# Designing an antibody against a YbjN domain protein

The target is a YbjN domain-containing protein from Oxalobacteraceae, possibly a single domain of it. The site is a patch of strands and loops bearing aromatic, small polar and acidic side chains.

Target sequence: MDANLFTQSETNGLQMRDVSLFDDGSGGSCTLHVQTSPFQAQVVFFFDDPSLSAFVEQLKGLENTLEGQARLGNTYEDPYIRFVGNGMGHVIVDGVLQVSGDHMQRLEFEFRTDQTALGPFIQGLLEVAESNKL

Starting antibody Fv, heavy and light chains: VH: EVQLVESGGGLVQPGGSLRLSCAASGFTISDYKMHWVRQAPGKGLEWVGAIHLSKGTINYADSVKGRFTISADTSKNTAYLQMNSLRAEDTAVYYCARPKTPFIRRLLLYWGQGTLVTVSS VL: DIQMTQSPSSLSASVGDRVTITCRASQVINALLAWYQQKPGKAPKLLIYAASILQSGVPSRFSGSGSGTDFTLTISSLQPEDFATYYCQQFRMSKVTFGQGTKVEIK

Predicted complex (target, then binder):
């Protein structure tokens, strides 16, 4: 089950694919795909802070007011995605993707979108949350 | 350097009690979910339970729930496994393990060398 | 609880052989699967996490694949030091479960 942030630009977007929530509500994982021209990345993304439901509430607030932020990441390490409103009709999506191993790979990204992309993304997250109930 | 050292294993009669310790160094134990995993002689790995001090969560396998208690002492950087009402099937090498990261809490990267518990009548 | 079933329970192979071990979860775990190697008298060693990602320091002859319920560990060219028992582990659930293990013996 997926949640997709499709922008009007074919060069920018974000997808949370195959979202799996841990059974205790502590967080989850997905395959995170980020397109931010000229780069794209696909990584396994683990998240535990905030809860998915709290992240969704932050996104709803952002969609309604275009102010504030919504961040999904973890308490202890760099990988995260973040949505930041400026009150003037823009939403900035930024984050850090990282894979650690013998050779570390790291992508810092940022792109702009607007509130029209948030509704479908929020709806996707709500469907993911419902499908992961037992 | 991350190190985990289990201690407290030994021979005990059925119905007895024993407390295992997991002394940690190279990291702060309250930042991680600390796990206990056991392995009966000639058998596979069986998860026993885990504690995350800063999140306040404790989980147990059904086979030990109600008999075993996991705790930790941050001042000693040590996790504990209190085993009560011991049975012959509890005979195993007991490992403590730390996750790879604080948030991928069930992916066990660092392990101690284990301590043997023998429950024999 | 999620049961993890490995196949085969044991195998014998020669140095240089390709070895394949399978693991099946009783419920969907997406990619939340790890593989461990355990040598006699030693604690388990993490080889692969998220079904396909090699842990740092693990030789490239090890690879993992699969998603959902069916997973595979492959050793492309078996070496003498690969004599061990291999375990899969799901890490989607707070109640962690391991497969029963696959013993790999070198002929």
């Amino acid at each position: 089950m997926d949640a997709n942030l499709f922008t009007q630009s074919e060069t920018n977007g974000l997808q949370m694919r195959d979202v799996s929530l841990f059974d205790d509500g502590s967080g989850g994982s997905c395959t995170l795909h980020v397109q931010t021209s000229p780069f794209q990345a696909q990584v396994v993304f683990f998240f535990d802070d905030p809860s998915l439901s709290a992240f969704v509430e932050q996104l709803k607030g952002l969609e309604n007011t275009l102010e504030g932020q919504a961040r999904l990441g973890n308490t202890y390490e760099d990988p995260y995605i973040r949505f930041v409103g400026n009150g003037m009709g823009h939403v900035i999506v930024d984050g850090v993707l990282q894979v650690s191993g013998d050779h570390m790979q790291r992508l810092e990204f940022e792109f702009r979108t607007d509130q029209t992309a948030l509704g479908p993304f929020i709806q996707g997250l709500l469907e993911v949350a419902e499908s992961n109930k037992l | 350097e991350v190190q985990l050292v289990e201690s407290g294993g030994g021979l005990v009669q059925p119905g007895g009690s024993l407390r295992l310790s997991c002394a940690a160094s190279g990291f702060t134990i309250s930042d991680y979910k600390m796990h206990w995993v056991r392995q009966a002689p000639g058998k596979g790995l069986e998860w026993v339970g885990a504690i995350h001090l800063s999140k306040g969560t404790i989980n147990y396998a059904d086979s030990v729930k109600g008999r075993f208690t996991i705790s930790a002492d941050t001042s000693k950087n040590t996790a504990y496994l209190q085993m009560n009402s011991l049975r012959a099937e509890d005979t195993a090498v007991y490992y403590c393990a730390r996750p790879k990261t604080p948030f991928i809490r069930r992916l066990l990267l660092y392990w101690g060398q284990g301590t043997l518990v023998t429950v024999s009548s | 609880d999620i049961q993890m079933t490995q196949s085969p329970s044991s195998l014998s192979a020669s140095v240089g052989d390709r070895v394949t071990i399978t693991c099946r979860a009783s419920q969907v775990i997406n990619a939340l699967l790890a593989w461990y190697q355990q040598k006699p008298g030693k604690a388990p060693k993490l080889l692969i996490y998220a079904a396909s990602i090699l842990q740092s320091g693990v030789p490239s002859r090890f690879s993992g694949s699969g998603s959902g319920t069916d997973f595979t560990l492959t050793i492309s060219s078996l070496q003498p030091e690969d004599f061990a028992t291999y375990y899969c582990q799901q890490f989607r659930m707070s109640k962690v479960t391991f497969g029963q293990g696959t013993k790999v013996e070198i002929k």

Numbering runs sequentially along each chain. All structures and binding effects are computed rather than measured, and may be mistaken.

## Variant 1

Q: What do heavy-chain P102->M and I104->V do alongside light-chain N30->I?

A: Predicted affinity falls. Originally P102 touches target Y76, I104 touches target F46, and N30 hydrogen-bonds to target S20. Isoleucine cannot make that side-chain bond, but the variant has no reliable pose, so the cause is unclear. The start remains the working design.

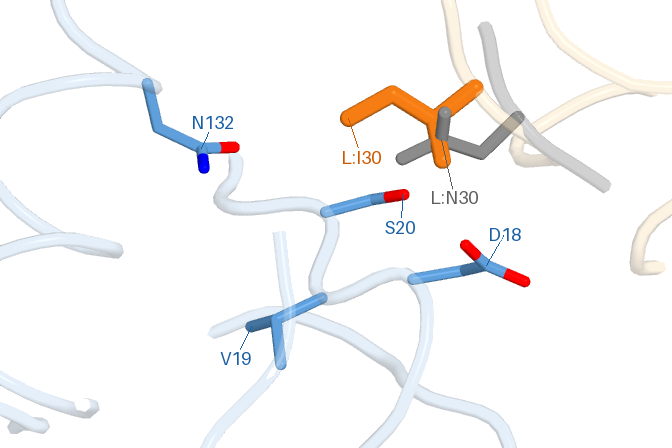
Light-chain N30->I near target D18, S20 and N132, with the old side chain gray, the new orange and the target blue. The close-ups each come from a single predicted structure, whose polar contacts are dashed; the text goes by what most predictions agree on, which may be fewer bonds.

## Variant 2

Q: How does heavy-chain P102->F fare with light-chain R92->K?

A: The pair is disfavored by the calculation and dropped. P102 meets target Y76, while R92 hydrogen-bonds to target N132 and the L21 backbone. Phenylalanine adds bulk and lysine shortens the reach, but the uncertain pose singles out neither.

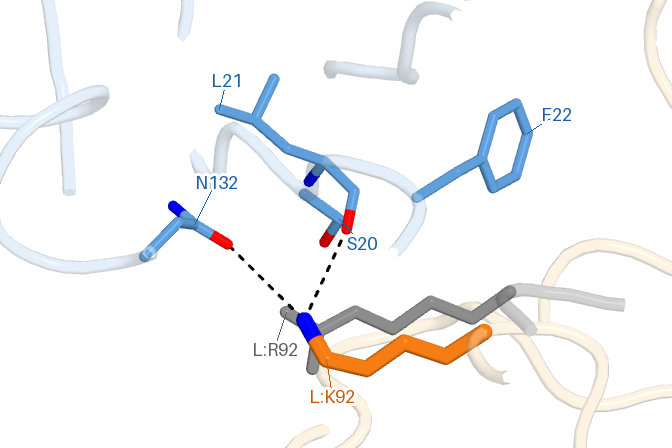
Light-chain R92->K near target S20, L21, F22 and N132.

## Variant 3

Q: What about heavy-chain L109->A with light-chain A31->I and R92->K?

A: This set is predicted to improve binding and becomes the working design. Unlike alanine, I31 reaches target V44, a plausible hydrophobic gain. K92 loses arginine's hydrogen bonds and only grazes target S20, F22 and D23. Position 109 makes no lasting contact either way. Heavy-chain R105 gains a salt bridge to target D24 and touches S26. No replacement can be credited alone.

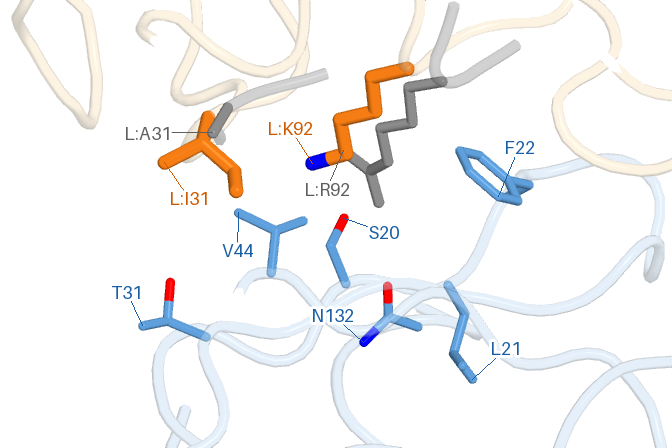
Light-chain R92->K and A31->I with target L21, F22, V44 and N132.

## Variant 4

Q: What follows from heavy-chain I104->G?

A: Predicted affinity falls sharply, and I104 stays. The variant cannot be placed reliably. Glycine removes the side chain resting against target F46 and loosens CDR-H3; either could matter.

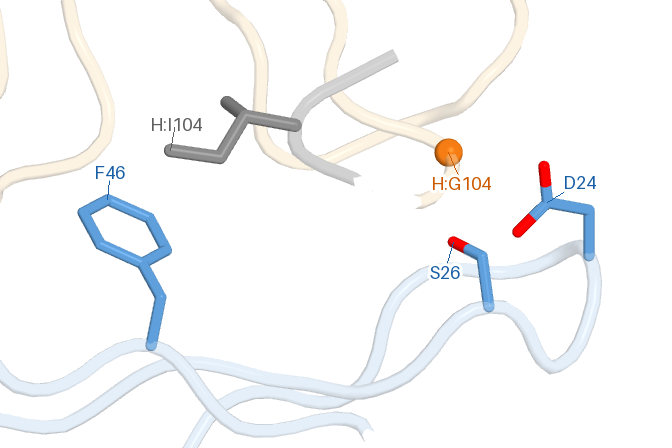
Heavy-chain I104->G, laid onto the earlier pose, near target D24, S26 and F46.

## Variant 5

Q: How do heavy-chain F103->H and light-chain F91->S compare with the working design?

A: They are far inferior by the score and discarded. Both phenylalanines contact target F46, and F103 also meets target D48 and N74. Polar replacements probably cover this aromatic patch poorly, though no dependable pose emerges.

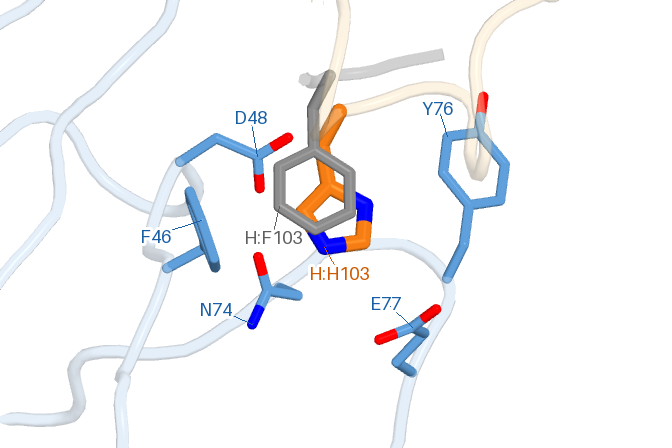
Heavy-chain F103->H among target F46, D48, N74 and Y76.

## Variant 6

Q: What happens with light-chain M93->H and S94->R?

A: They are expected to hurt greatly and are not kept. M93 lies against target D23, which S94 hydrogen-bonds through backbone and side chain. Arginine complements the charge but may be too large; the new contacts are unresolved.

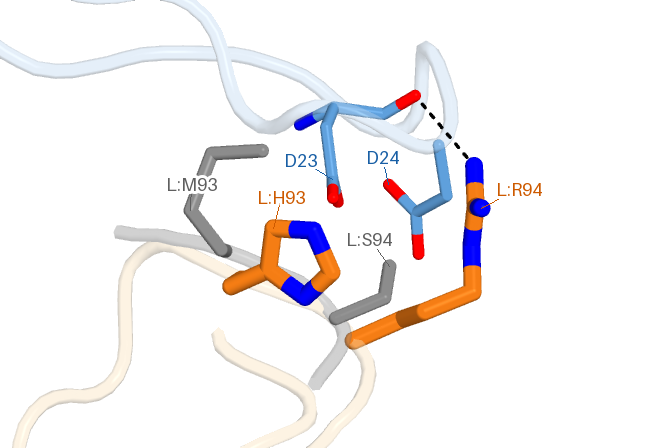
Light-chain S94->R and M93->H beside target D23 and D24.

## Variant 7

Q: What is the effect of light-chain N30->Y and L32->Y?

A: The calculation strongly disfavors them, so neither carries forward. In the working design, N30 touches target S20 and L32 touches target F22. The rings may crowd CDR-L1, although the pose is too uncertain to tell.

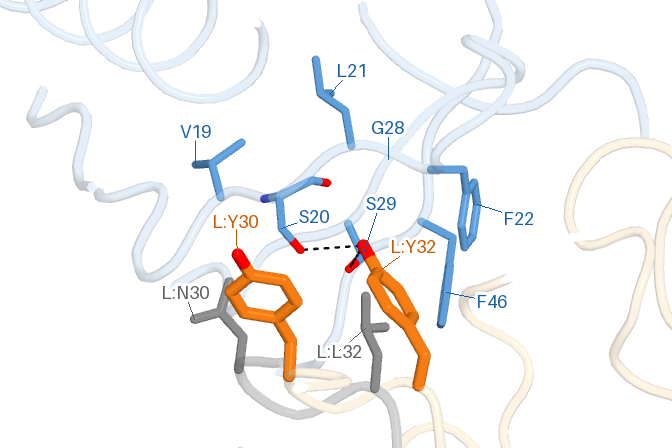
Light-chain L32->Y and N30->Y near target S20, F22, S29 and F46.

## Variant 8

Q: And heavy-chain F103->L with light-chain F91->G?

A: These are predicted to impair binding severely and are dropped. Leucine stays hydrophobic, yet both rings against target F46 disappear, and the pose becomes doubtful. As in variant 5, their individual importance cannot be separated.

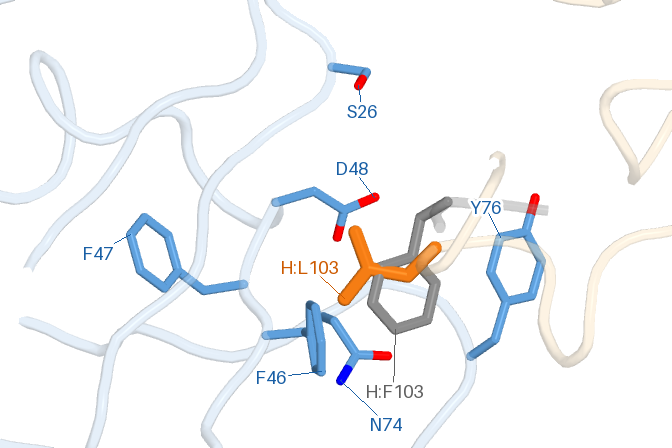
Heavy-chain F103->L near target F46, D48, N74 and Y76.

## Variant 9

Q: What do light-chain I53->D and F91->R bring?

A: Predicted affinity falls steeply, leaving the working design unchanged. Charges replace hydrophobic contacts from I53 to target V44 and F91 to target F46. Burying those charges is probably costly, but no trustworthy pose confirms this.

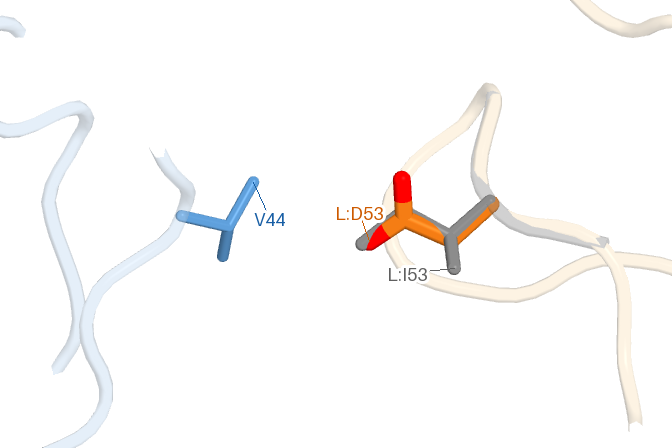
Light-chain I53->D, laid onto the earlier pose, beside target V44.

## Variant 10

Q: How does light-chain S94->Y fare alone?

A: It is strongly disfavored by the calculation, and serine stays. Placement becomes uncertain. Tyrosine keeps a hydroxyl, but likely holds it too far out to reproduce serine's bond to target D23.

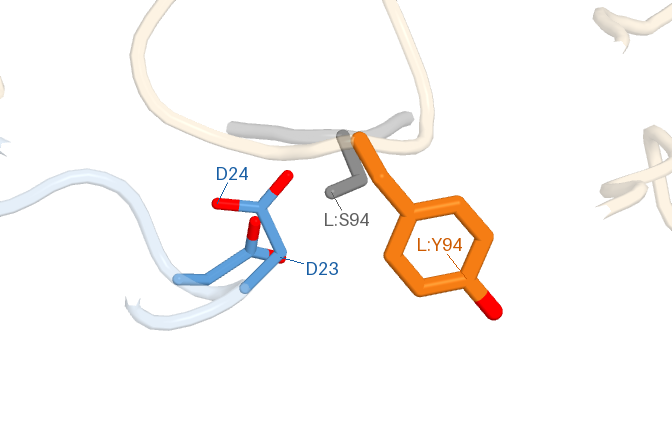
Light-chain S94->Y beside target D23 and D24.

## Variant 11

Q: What comes of heavy-chain R106->A and light-chain N30->G?

A: The pair is expected to help and is adopted. A106 gives up arginine's contact with target F22 and salt bridges to D23 and D24. G30 only brushes target D18 and S20, where asparagine rested against S20. Heavy-chain R105 leaves target S26. However, light-chain I31 reaches target S29, and light-chain K92 hydrogen-bonds to target S20 and the L21 backbone. Smaller residues may let the light-chain loops settle better.

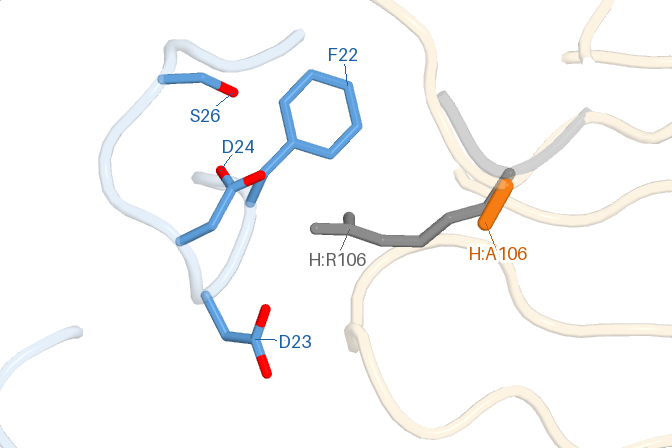
Heavy-chain R106->A near target F22, D23, D24 and S26.

## Variant 12

Q: How do heavy-chain P102->L and I104->V perform?

A: They are inferior by the score and set aside. L102 still meets target Y76, and V104 touches target F22 as well as F46. Light-chain I29 gains a backbone hydrogen bond to target S20, while light-chain I31 trades target S29 for C30. These contacts do not explain the decline; losing proline's rigidity might contribute.

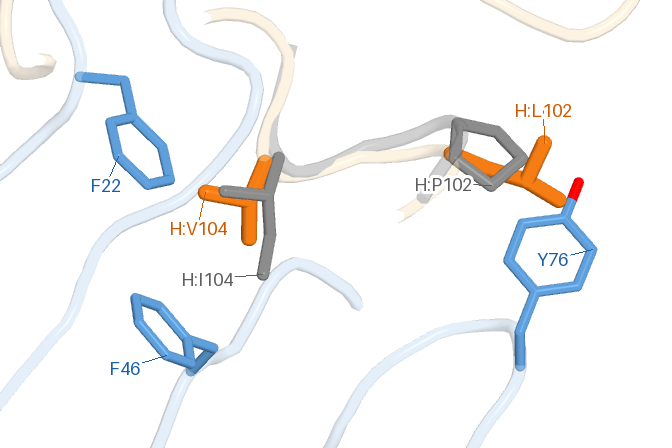
Heavy-chain I104->V and P102->L with target F22, F46 and Y76.

## Variant 13

Q: What does light-chain S94->T do?

A: Predicted affinity is essentially unchanged, so serine remains. Threonine preserves the backbone and side-chain hydrogen bonds to target D23. Compared with arginine and tyrosine, this suggests that a short hydroxyl-bearing residue fits here.

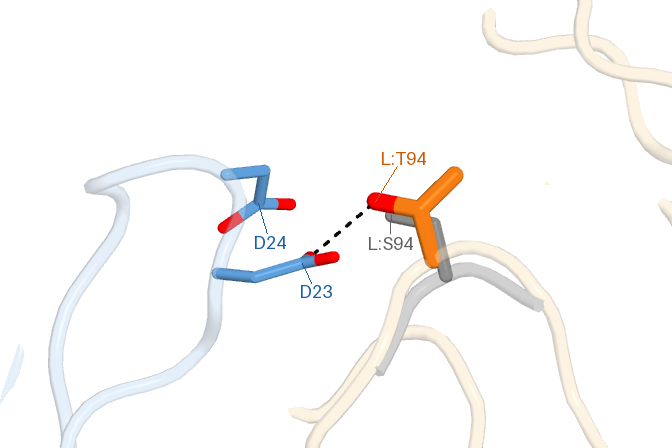
Light-chain S94->T beside target D23 and D24.

## Variant 14

Q: What results from light-chain L32->N?

A: It is favored by the calculation and joins the working design. Leucine's contacts with target F22 and F46 give way to hydrogen bonds with target S20 and S29, so a compact amide seems to suit these serines. Heavy-chain F103 and light-chain F91 now reach target F22, and light-chain I31 adds target C30.

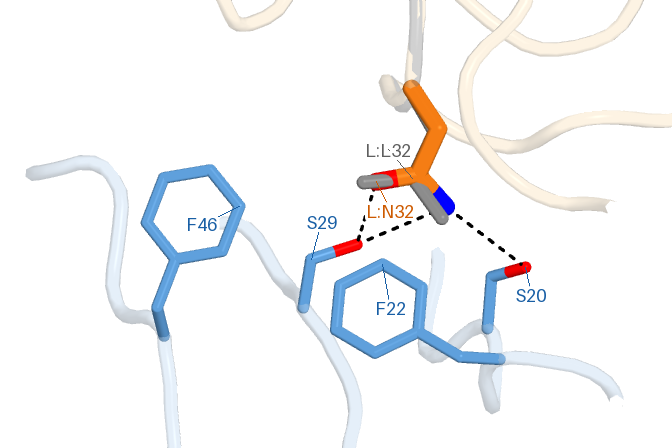
Light-chain L32->N among target S20, F22, S29 and F46.

## Variant 15

Q: What about heavy-chain S54->G and P99->A?

A: Predicted affinity rises, and both are kept. Neither position holds a contact before or after, so the effect is presumably indirect, perhaps through loop shape. Heavy-chain I104 gains target F22, heavy-chain R105 regains target S26, and light-chain Y49 meets target F46.

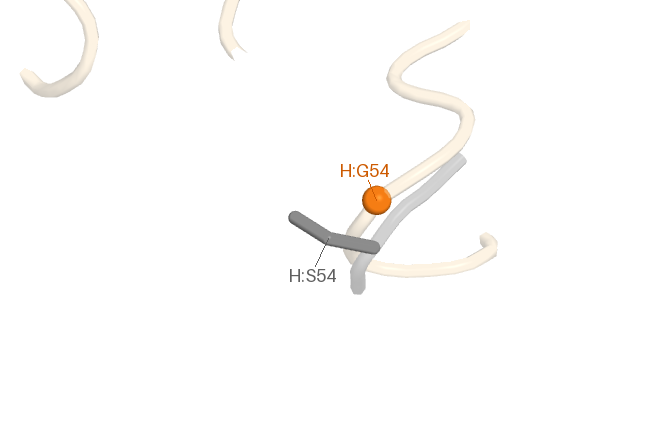
Heavy-chain S54->G, with no target residue close enough to draw.

## What the target wants

Variant 15 is the best overall, far superior to the start by the score, with a confidently modelled interface. It carries heavy-chain S54->G, P99->A, R106->A and L109->A, plus light-chain N30->G, A31->I, L32->N and R92->K.

Final sequence: VH: EVQLVESGGGLVQPGGSLRLSCAASGFTISDYKMHWVRQAPGKGLEWVGAIHLGKGTINYADSVKGRFTISADTSKNTAYLQMNSLRAEDTAVYYCARAKTPFIRALLAYWGQGTLVTVSS VL: DIQMTQSPSSLSASVGDRVTITCRASQVIGINLAWYQQKPGKAPKLLIYAASILQSGVPSRFSGSGSGTDFTLTISSLQPEDFATYYCQQFKMSKVTFGQGTKVEIK

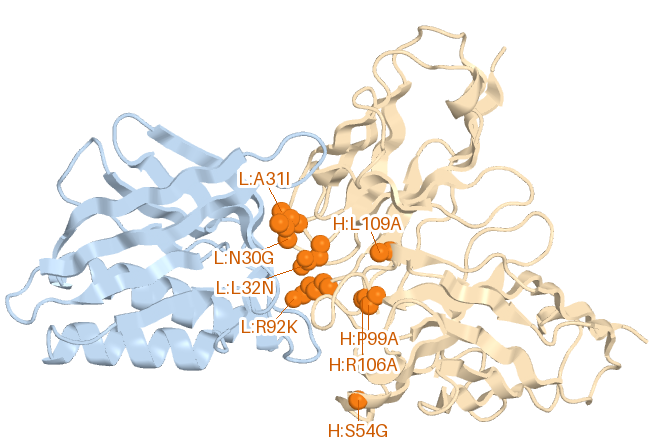
The final complex, with the target pale blue, the binder pale orange and changed side chains as orange spheres.

The predictions favor a hydrophobic center: heavy-chain F103 and I104 and light-chain F91 over target F22 and F46, light-chain I31 and I53 against target V44, and heavy-chain P102 beside target Y76.

Around it, they favor well-placed polar groups: light-chain N32 for target S20 and S29, light-chain K92 for target S20, L21 and N132, and serine or threonine at light-chain 94 for target D23. Heavy-chain R105 pairs with target D24, while the salt bridges of heavy-chain R106 appear dispensable.

They argue against stripping or charging the hydrophobic center, and against bulky residues at light-chain 94 or at 30 and 32 together. Much of this evidence comes from combined replacements, so individual preferences remain tentative.